Student: The target is a histidine kinase from Cytophagales, possibly just one domain of it: MELSALDFQQARIKQVLFKSRLRSVLYGVREADEAMFSRQGNALGQWLDTVVKPHYGHHPEVREIDRTLQQMLSTGRSLATQYQRGLIEEARQGLDQINQQADRLTTLFDQLSHRVAIGA

The starting binder is a nanobody: DVQLVESGGGLVQAGGSLRLSCAASGFTVRNSYLYWGRQAPGKGREWVSFISPKDGQKAYASSVKGRFTISRDNAKNTLYLQMNNLKPEDTALYYCAKIDERGGVIDESWGQGTQVTVSS

Here is the predicted structure of the unmutated complex.
Amino acid sequence: MELSALDFQQARIKQVLFKSRLRSVLYGVREADEAMFSRQGNALGQWLDTVVKPHYGHHPEVREIDRTLQQMLSTGRSLATQYQRGLIEEARQGLDQINQQADRLTTLFDQLSHRVAIGA
Amino acid sequence: DVQLVESGGGLVQAGGSLRLSCAASGFTVRNSYLYWGRQAPGKGREWVSFISPKDGQKAYASSVKGRFTISRDNAKNTLYLQMNNLKPEDTALYYCAKIDERGGVIDESWGQGTQVTVSS
């Protein structure tokens, strides 16, 4: 399967969805769904595991994407747990780390997109 | 039956403004993940702006941040994109899209789009 520029733009949407849902959890708008913090229940994780890694897993960017995604999911779960334990402001402040991890993913996906286009 | 019908496109001079509408049927815009995308001639699709269900968290692509504003009217079941200070590079077919996310699977529904052409 070939990855296109559209596929990488859609990966951005998957990141935005996760951040939006996590923020809603930390502000009491929605309850946390444990599935959102698992790779099988997270849209970006599913796409990475079923599309990107099988076809492009030899690229060094994919290893870093995988690591960064797992860190972001783990951080999100920790923040949701802090919120449930009443550590509300600590949990909300942790969104800064989520934003940094999401920015890192965006950079890595941009790098992968350029590498794939050149090596086609 | 999910339907999305975009309108409000047209020809406008650089620096001008347009307001796009996306009339929705078969679902409630208040309860949906929605975004605007665009596709310039000969280019891939580009994500433009996003709005979350209920609390209405908004996100923008860096190329449009500060110039475009996403909004919705829940009573009219309609999504909007206010585009100010338009530039020739904003010329594209603009479409709205509904995201259904369930267990990490993303399904998208989108309209046929409305053409925006910005002359220099």

Numbering is sequential along each chain, with no antibody scheme. How does the binder sit?

Tutor: Every structure and outcome here is a computed prediction, not an experimental measurement. The binder covers a mostly helical surface. Its Tyr33, Tyr35, Trp47, Phe50 and Ile99 gather over a hydrophobic patch formed by target Ile13, Val16 and Leu17. Nearby, CDR2 hydrogen-bonds to target Ser20 and Ser24, and Glu101 in CDR3 forms a salt bridge with target Arg21.

Student: What does the mutation p.Val105Gln do to the binder?

Tutor: Val105 in CDR3 only grazes target Gln46. This candidate ranks better and becomes the reference, the design that further mutations build on. Gln105 hydrogen-bonds to target Gln46, and binder Trp47 gains contact with target Gln9. An amide probably suits this polar neighbour because it can donate and accept hydrogen bonds, which valine's side chain cannot.

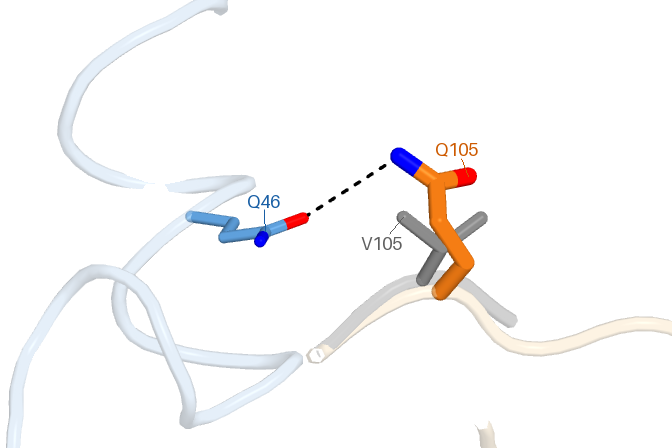
Binder p.Val105Gln beside target Gln46, with the old side chain gray, the new one orange and target residues blue. These views use one predicted model apiece and draw its polar contacts as dashes; a bond that most other predictions lack is treated as absent in the text.

Student: How about p.Phe50Leu + p.Asp55Tyr?

Tutor: In CDR2, Phe50 lies against target Val16, Leu17 and Ser20, and Asp55 against target Val29. Predicted affinity is far lower, so the reference stays. The binder cannot be placed reliably. Leucine may cover the patch less fully than an aromatic ring, but the tyrosine could also be responsible.

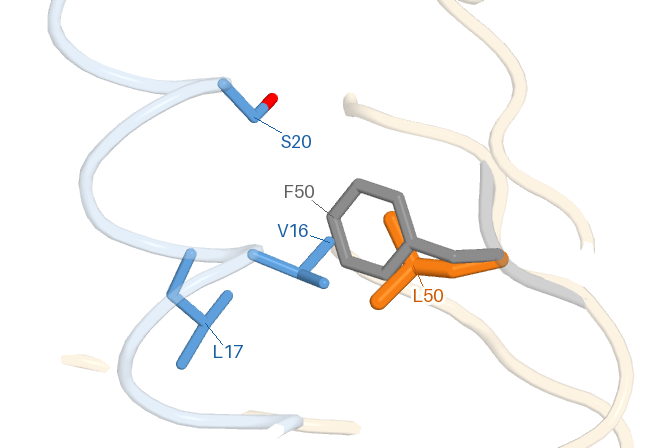
p.Phe50Leu overlaid on the reference pose, with target Val16, Leu17 and Ser20.

Student: And p.Phe50Leu + p.Asp55Pro + p.Gly104Ser?

Tutor: This alters the same CDR2 contacts, plus Gly104 in CDR3, which brushes target Gly41, Ala43 and Gln46. The candidate ranks far worse and has no dependable placement. Losing the ring, constraining CDR2 with proline or losing glycine's flexibility could each contribute.

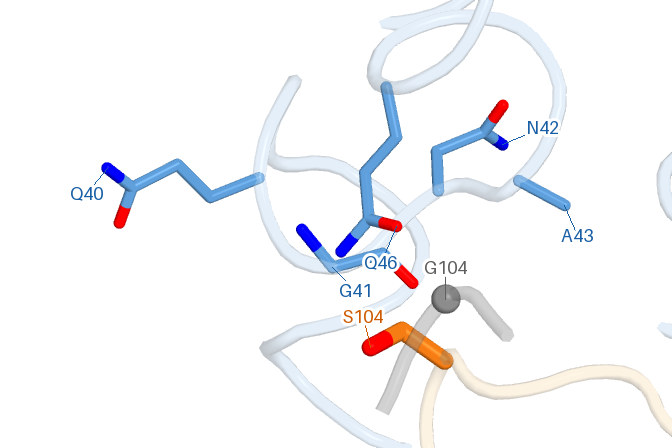
p.Gly104Ser overlaid on the reference pose, near target Gly41, Ala43 and Gln46.

Student: What happens with p.Tyr33Pro?

Tutor: Tyr33 in CDR1 rests on target Leu17 and hydrogen-bonds to target Arg30. The candidate comes out far behind in the prediction, its position uncertain. Proline has neither the aromatic ring nor the hydroxyl, so it probably forfeits both interactions, and it may distort the backbone too.

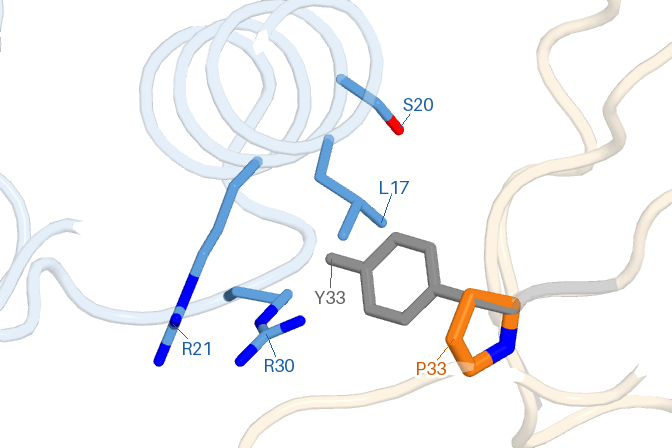
p.Tyr33Pro overlaid on the reference pose, near target Leu17 and Arg30.

Student: What about p.Ser52Gly + p.Gly104Glu + p.Glu108Asp?

Tutor: Ser52 in CDR2 skims target Ser20, Gly104 lies by target Gly41, and Glu108 in CDR3 hydrogen-bonds to target Gln10. The combination underperforms heavily in silico, leaving no trustworthy contacts to read. Glutamate may crowd position 104, or the shorter aspartate may fall short of its partner.

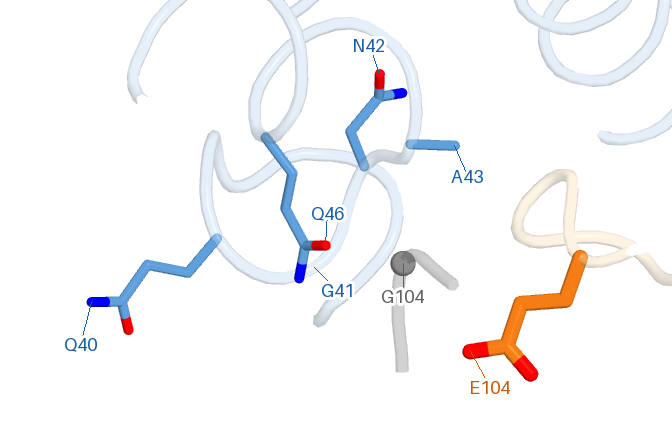
p.Gly104Glu overlaid on the reference pose, near target Gly41, Ala43 and Gln46.

Student: And p.Ser52Asn alone?

Tutor: It replaces only serine's faint contact with target Ser20. Predicted affinity is far lower, and no clear binding geometry emerges. The larger amide may fit poorly among its present neighbours, though the contacts offer no explanation.

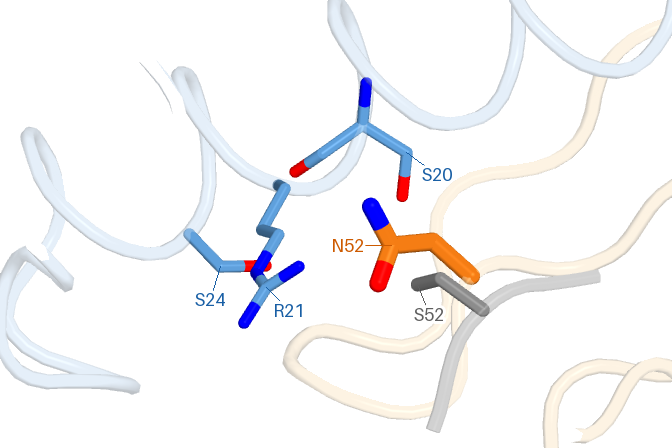
p.Ser52Asn overlaid on the reference pose, with target Ser20, Arg21 and Ser24.

Student: How does p.Ser52Thr + p.Gly104Leu + p.Glu108Lys fare?

Tutor: Ser52 and Gly104 touch the target lightly, while Glu108 bonds to target Gln10. This candidate ranks far worse and cannot be positioned with confidence. Added bulk at 52 or 104 and the charge reversal at 108 are all plausible causes.

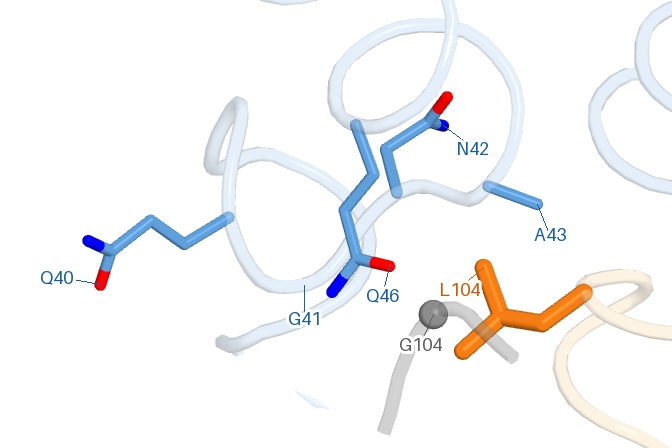
p.Gly104Leu overlaid on the reference pose, near target Gly41, Ala43 and Gln46.

Student: What of p.Ser52Asn + p.Lys54Glu + p.Ala59Met?

Tutor: All are in CDR2, where Ser52 skims target Ser20 and the other two have no consistent partner. The candidate outperforms the reference in silico and replaces it. Asn52 hydrogen-bonds to target Ser20 and Ser24, Glu54 bonds to target Ser24 and forms a salt bridge with target Arg30, and Met59 reaches target Val16. Binder Asp55 trades target Val29 for a salt bridge with target Arg23.

An acid plausibly suits this arginine-rich edge better than lysine, while methionine extends the hydrophobic cover. Since Asn52 alone ranks far worse, its effect seems to depend on its neighbours.

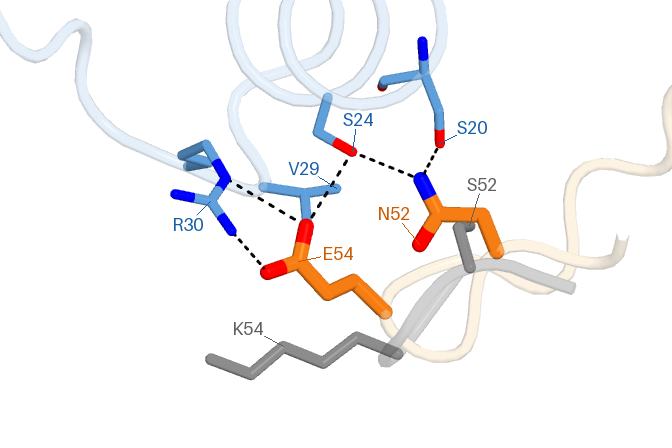
p.Lys54Glu + p.Ser52Asn with target Ser20, Ser24, Val29 and Arg30.

Student: What follows from p.Asn52Gly + p.Gln57Tyr + p.Ile99Leu?

Tutor: Asn52 holds those serine bonds, Gln57 leans on target Arg23, and Ile99 now meets target Ile13. Predicted affinity is higher, making this the reference. Tyr57 hydrogen-bonds to target Lys19 and lies along it and target Ser20 and Arg23. Leu99 keeps isoleucine's contact. Gly52 gives up the serine bonds, and binder Glu54 and Asp55 lose their salt bridges.

However, binder Tyr33 gains target Ser20 and Ser24, and the backbone of binder Asn31 bonds to target Arg30. Glycine may make room for Tyr33, although no mutation is isolated here.

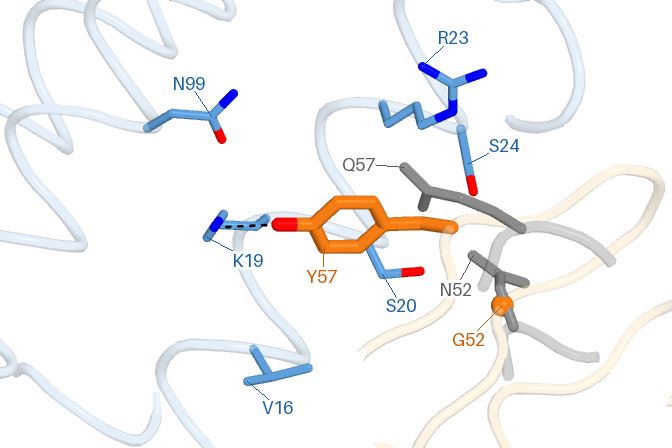
p.Gln57Tyr + p.Asn52Gly near target Lys19, Ser20, Arg23 and Ser24.

Student: And p.Asn31Glu + p.Pro53Tyr + p.Glu108Pro?

Tutor: Asn31 has that backbone bond, Pro53 sits against target Val29 and Arg30, and Glu108 now scarcely reaches target Gln10. The prediction puts this candidate far behind. Tyr53 retains only target Arg30, while Glu31 and Pro108 lack stable contacts. Binder Glu101 switches its salt bridge from target Arg21 to Arg30, suggesting an unfavourable shift of CDR3.

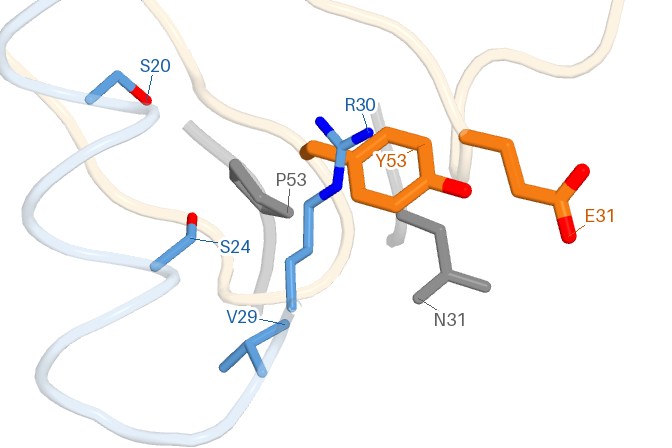
p.Pro53Tyr + p.Asn31Glu near target Val29 and Arg30.

Student: What does p.Glu101Arg + p.Gly104His do?

Tutor: Glu101 pairs with target Arg21, touches target Leu17 and Ala43, and bonds to the latter's backbone. Gly104 now shares a backbone-to-backbone hydrogen bond with target Gly41. The candidate ranks far worse, with no reliable placement. Arginine facing arginine would probably repel, and histidine may disturb the close backbone approach.

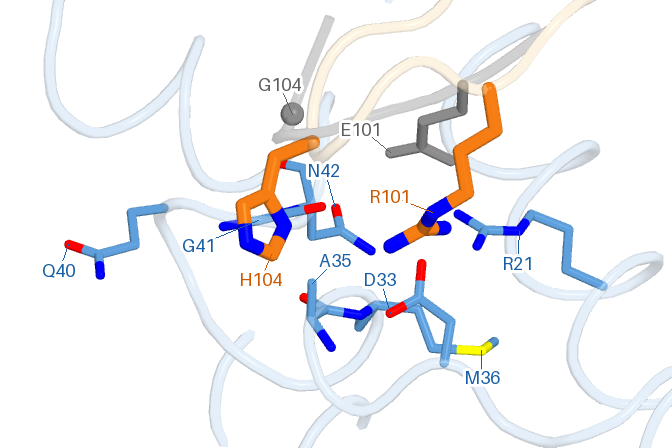
p.Gly104His + p.Glu101Arg overlaid on the reference pose, near target Arg21 and Gly41.

Student: How about p.Tyr33Asn + p.Tyr57Leu + p.Gly104Gln?

Tutor: Tyr33 spans target Leu17, Ser20 and Arg21 and bonds to target Ser24. Tyr57 covers target Lys19, Ser20 and Arg23, and Gly104 holds target Gly41. Predicted affinity is far lower, and the arrangement is unresolved. Asparagine probably cannot fill the space of Tyr33, though either other mutation may share the blame.

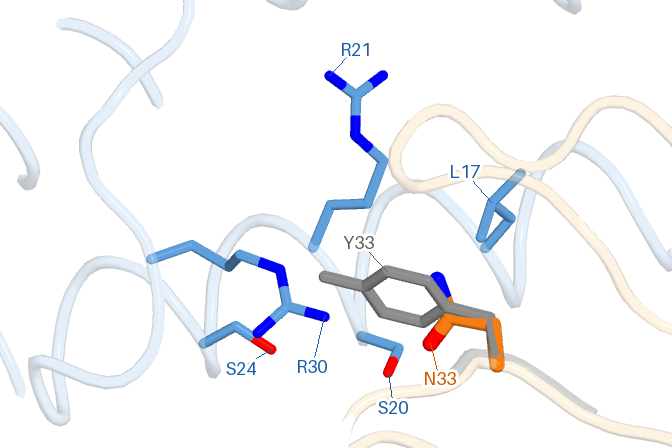
p.Tyr33Asn overlaid on the reference pose, near target Leu17, Ser20, Arg21 and Ser24.

Student: And p.Tyr33Trp + p.Asp55Glu + p.Gly103Asn?

Tutor: Tyr33 has those same contacts, Asp55 has no regular partner, and Gly103 brushes target Gln40, Gly41 and Gln46. This candidate underperforms in silico. Trp33 contacts target Leu17, Arg21 and Arg30 and bonds to target Ser20 instead of Ser24. Glu55 stays unengaged, the Asn103 backbone bonds to target Gln46, and binder Pro53 loses target Val29. The larger ring may preserve much of the packing while nudging CDR2 aside.

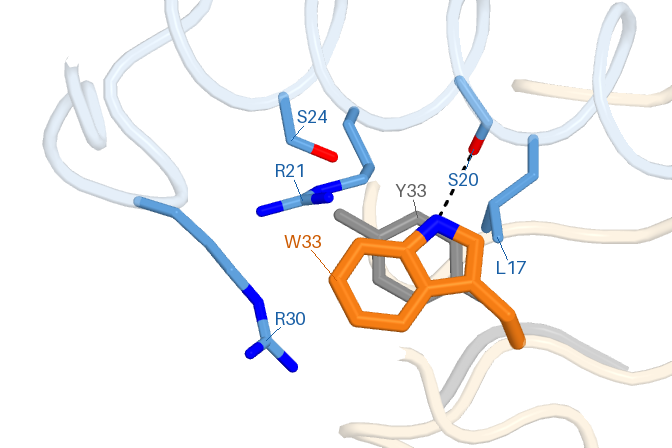
p.Tyr33Trp with target Leu17, Ser20, Arg21, Ser24 and Arg30.

Student: What comes of p.Glu54Trp + p.Gly104Thr + p.Glu108Thr?

Tutor: Glu54 rests on target Val29, Gly104 bonds to target Gly41, and Glu108 grazes target Gln10. The candidate falls far behind in the prediction. Trp54 keeps the same partner and Thr108 has none, while Thr104 meets target Ala43 without glycine's backbone bond. Binder Glu101 again leaves target Arg21 for Arg30, so a side chain at 104 may be displacing the loop.

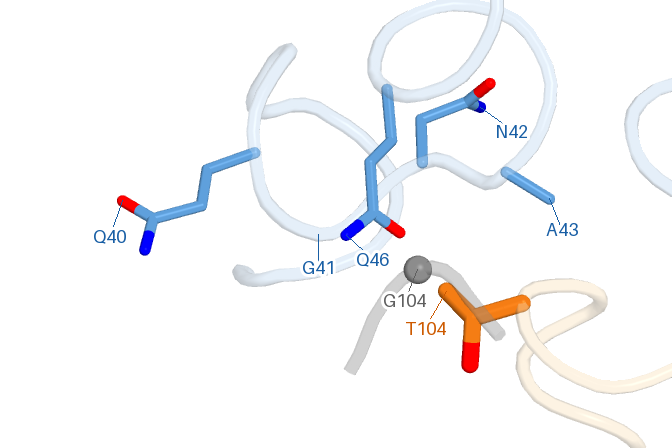
p.Gly104Thr near target Gly41, Ala43 and Gln46.

Student: What about p.Tyr57Ala + p.Leu99Ile?

Tutor: Tyr57 bonds to target Lys19 and also covers target Ser20 and Arg23, while Leu99 touches target Ile13. This candidate ranks far better and becomes the reference. Ala57 keeps only target Arg23, and the restored Ile99 meets target Leu17, which binder Glu101 releases. The contacts alone do not explain so large a gain. Perhaps a small residue at 57 lets CDR2 settle, or isoleucine's branching fits better in this setting.

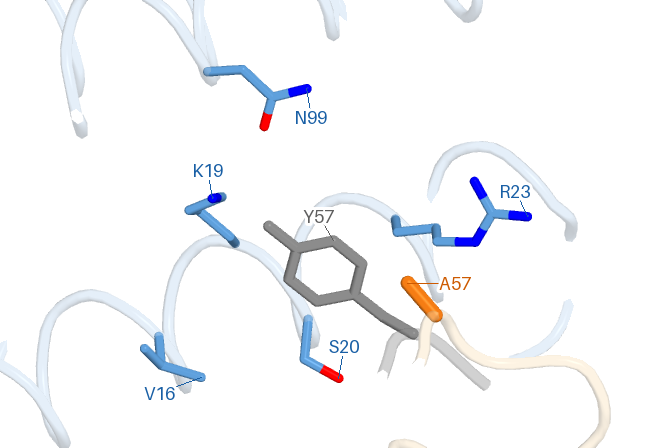
p.Tyr57Ala near target Lys19, Ser20 and Arg23.

Student: And p.Asn31Tyr + p.Glu101Leu + p.Gly104Val?

Tutor: Asn31 and Gly104 make backbone bonds to target Arg30 and Gly41 respectively, and Glu101 holds target Arg21 and Ala43. Predicted affinity is far lower. Tyr31 finds no lasting partner, Leu101 touches target Leu17, and Val104 presses against target Gly41, Ala43 and Gln46. Binder Tyr33 also loses target Ser20, Arg21 and Ser24. Nonpolar contact apparently cannot replace the lost salt bridge and hydrogen bonds.

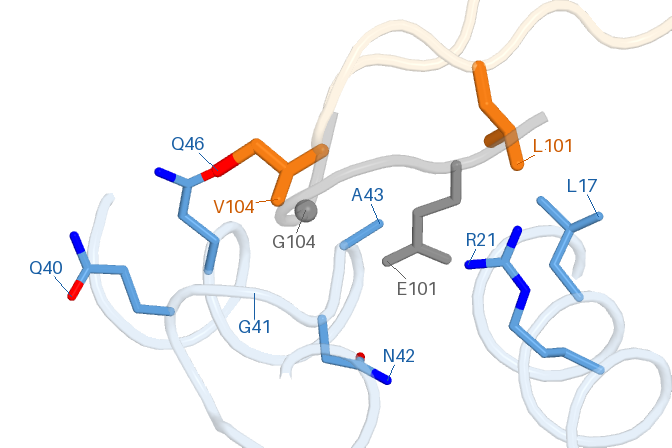
p.Gly104Val + p.Glu101Leu near target Leu17, Arg21, Gly41 and Ala43.

Student: Which design is best overall?

Tutor: The one carrying p.Ser52Gly + p.Lys54Glu + p.Gln57Ala + p.Ala59Met + p.Val105Gln. It ranks far better than the start and has a confidently predicted interface: DVQLVESGGGLVQAGGSLRLSCAASGFTVRNSYLYWGRQAPGKGREWVSFIGPEDGAKMYASSVKGRFTISRDNAKNTLYLQMNNLKPEDTALYYCAKIDERGGQIDESWGQGTQVTVSS

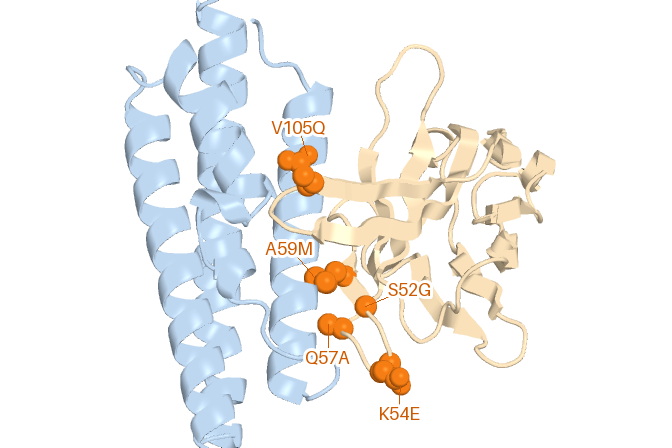
The final complex, with the target pale blue, the binder pale orange and side chains that differ from the start as orange spheres.

Student: So what does this target want from a binder?

Tutor: The predictions favor aromatic and hydrophobic cover over target Ile13, Val16 and Leu17, supplied by binder Tyr33, Tyr35, Trp47, Phe50, Met59 and Ile99. Tyrosine seems to suit position 33 because it both packs and reaches target Ser24. In CDR3 they favor an acid at 101 facing target Arg21, glycine at 104 against the backbone of target Gly41, and an amide at 105 for target Gln46. In CDR2 they favor small residues at 52 and 57 in this combination, with Pro53 and Glu54 beside target Val29.

They disfavor proline at 33, and candidates that remove the ring at 33 or 50, remove the acid at 101 or add a side chain at 104. Most of that evidence comes from combined mutations, so individual blame is uncertain. Bulk added just to gain contacts is also best avoided, since a larger footprint does not reliably raise predicted affinity.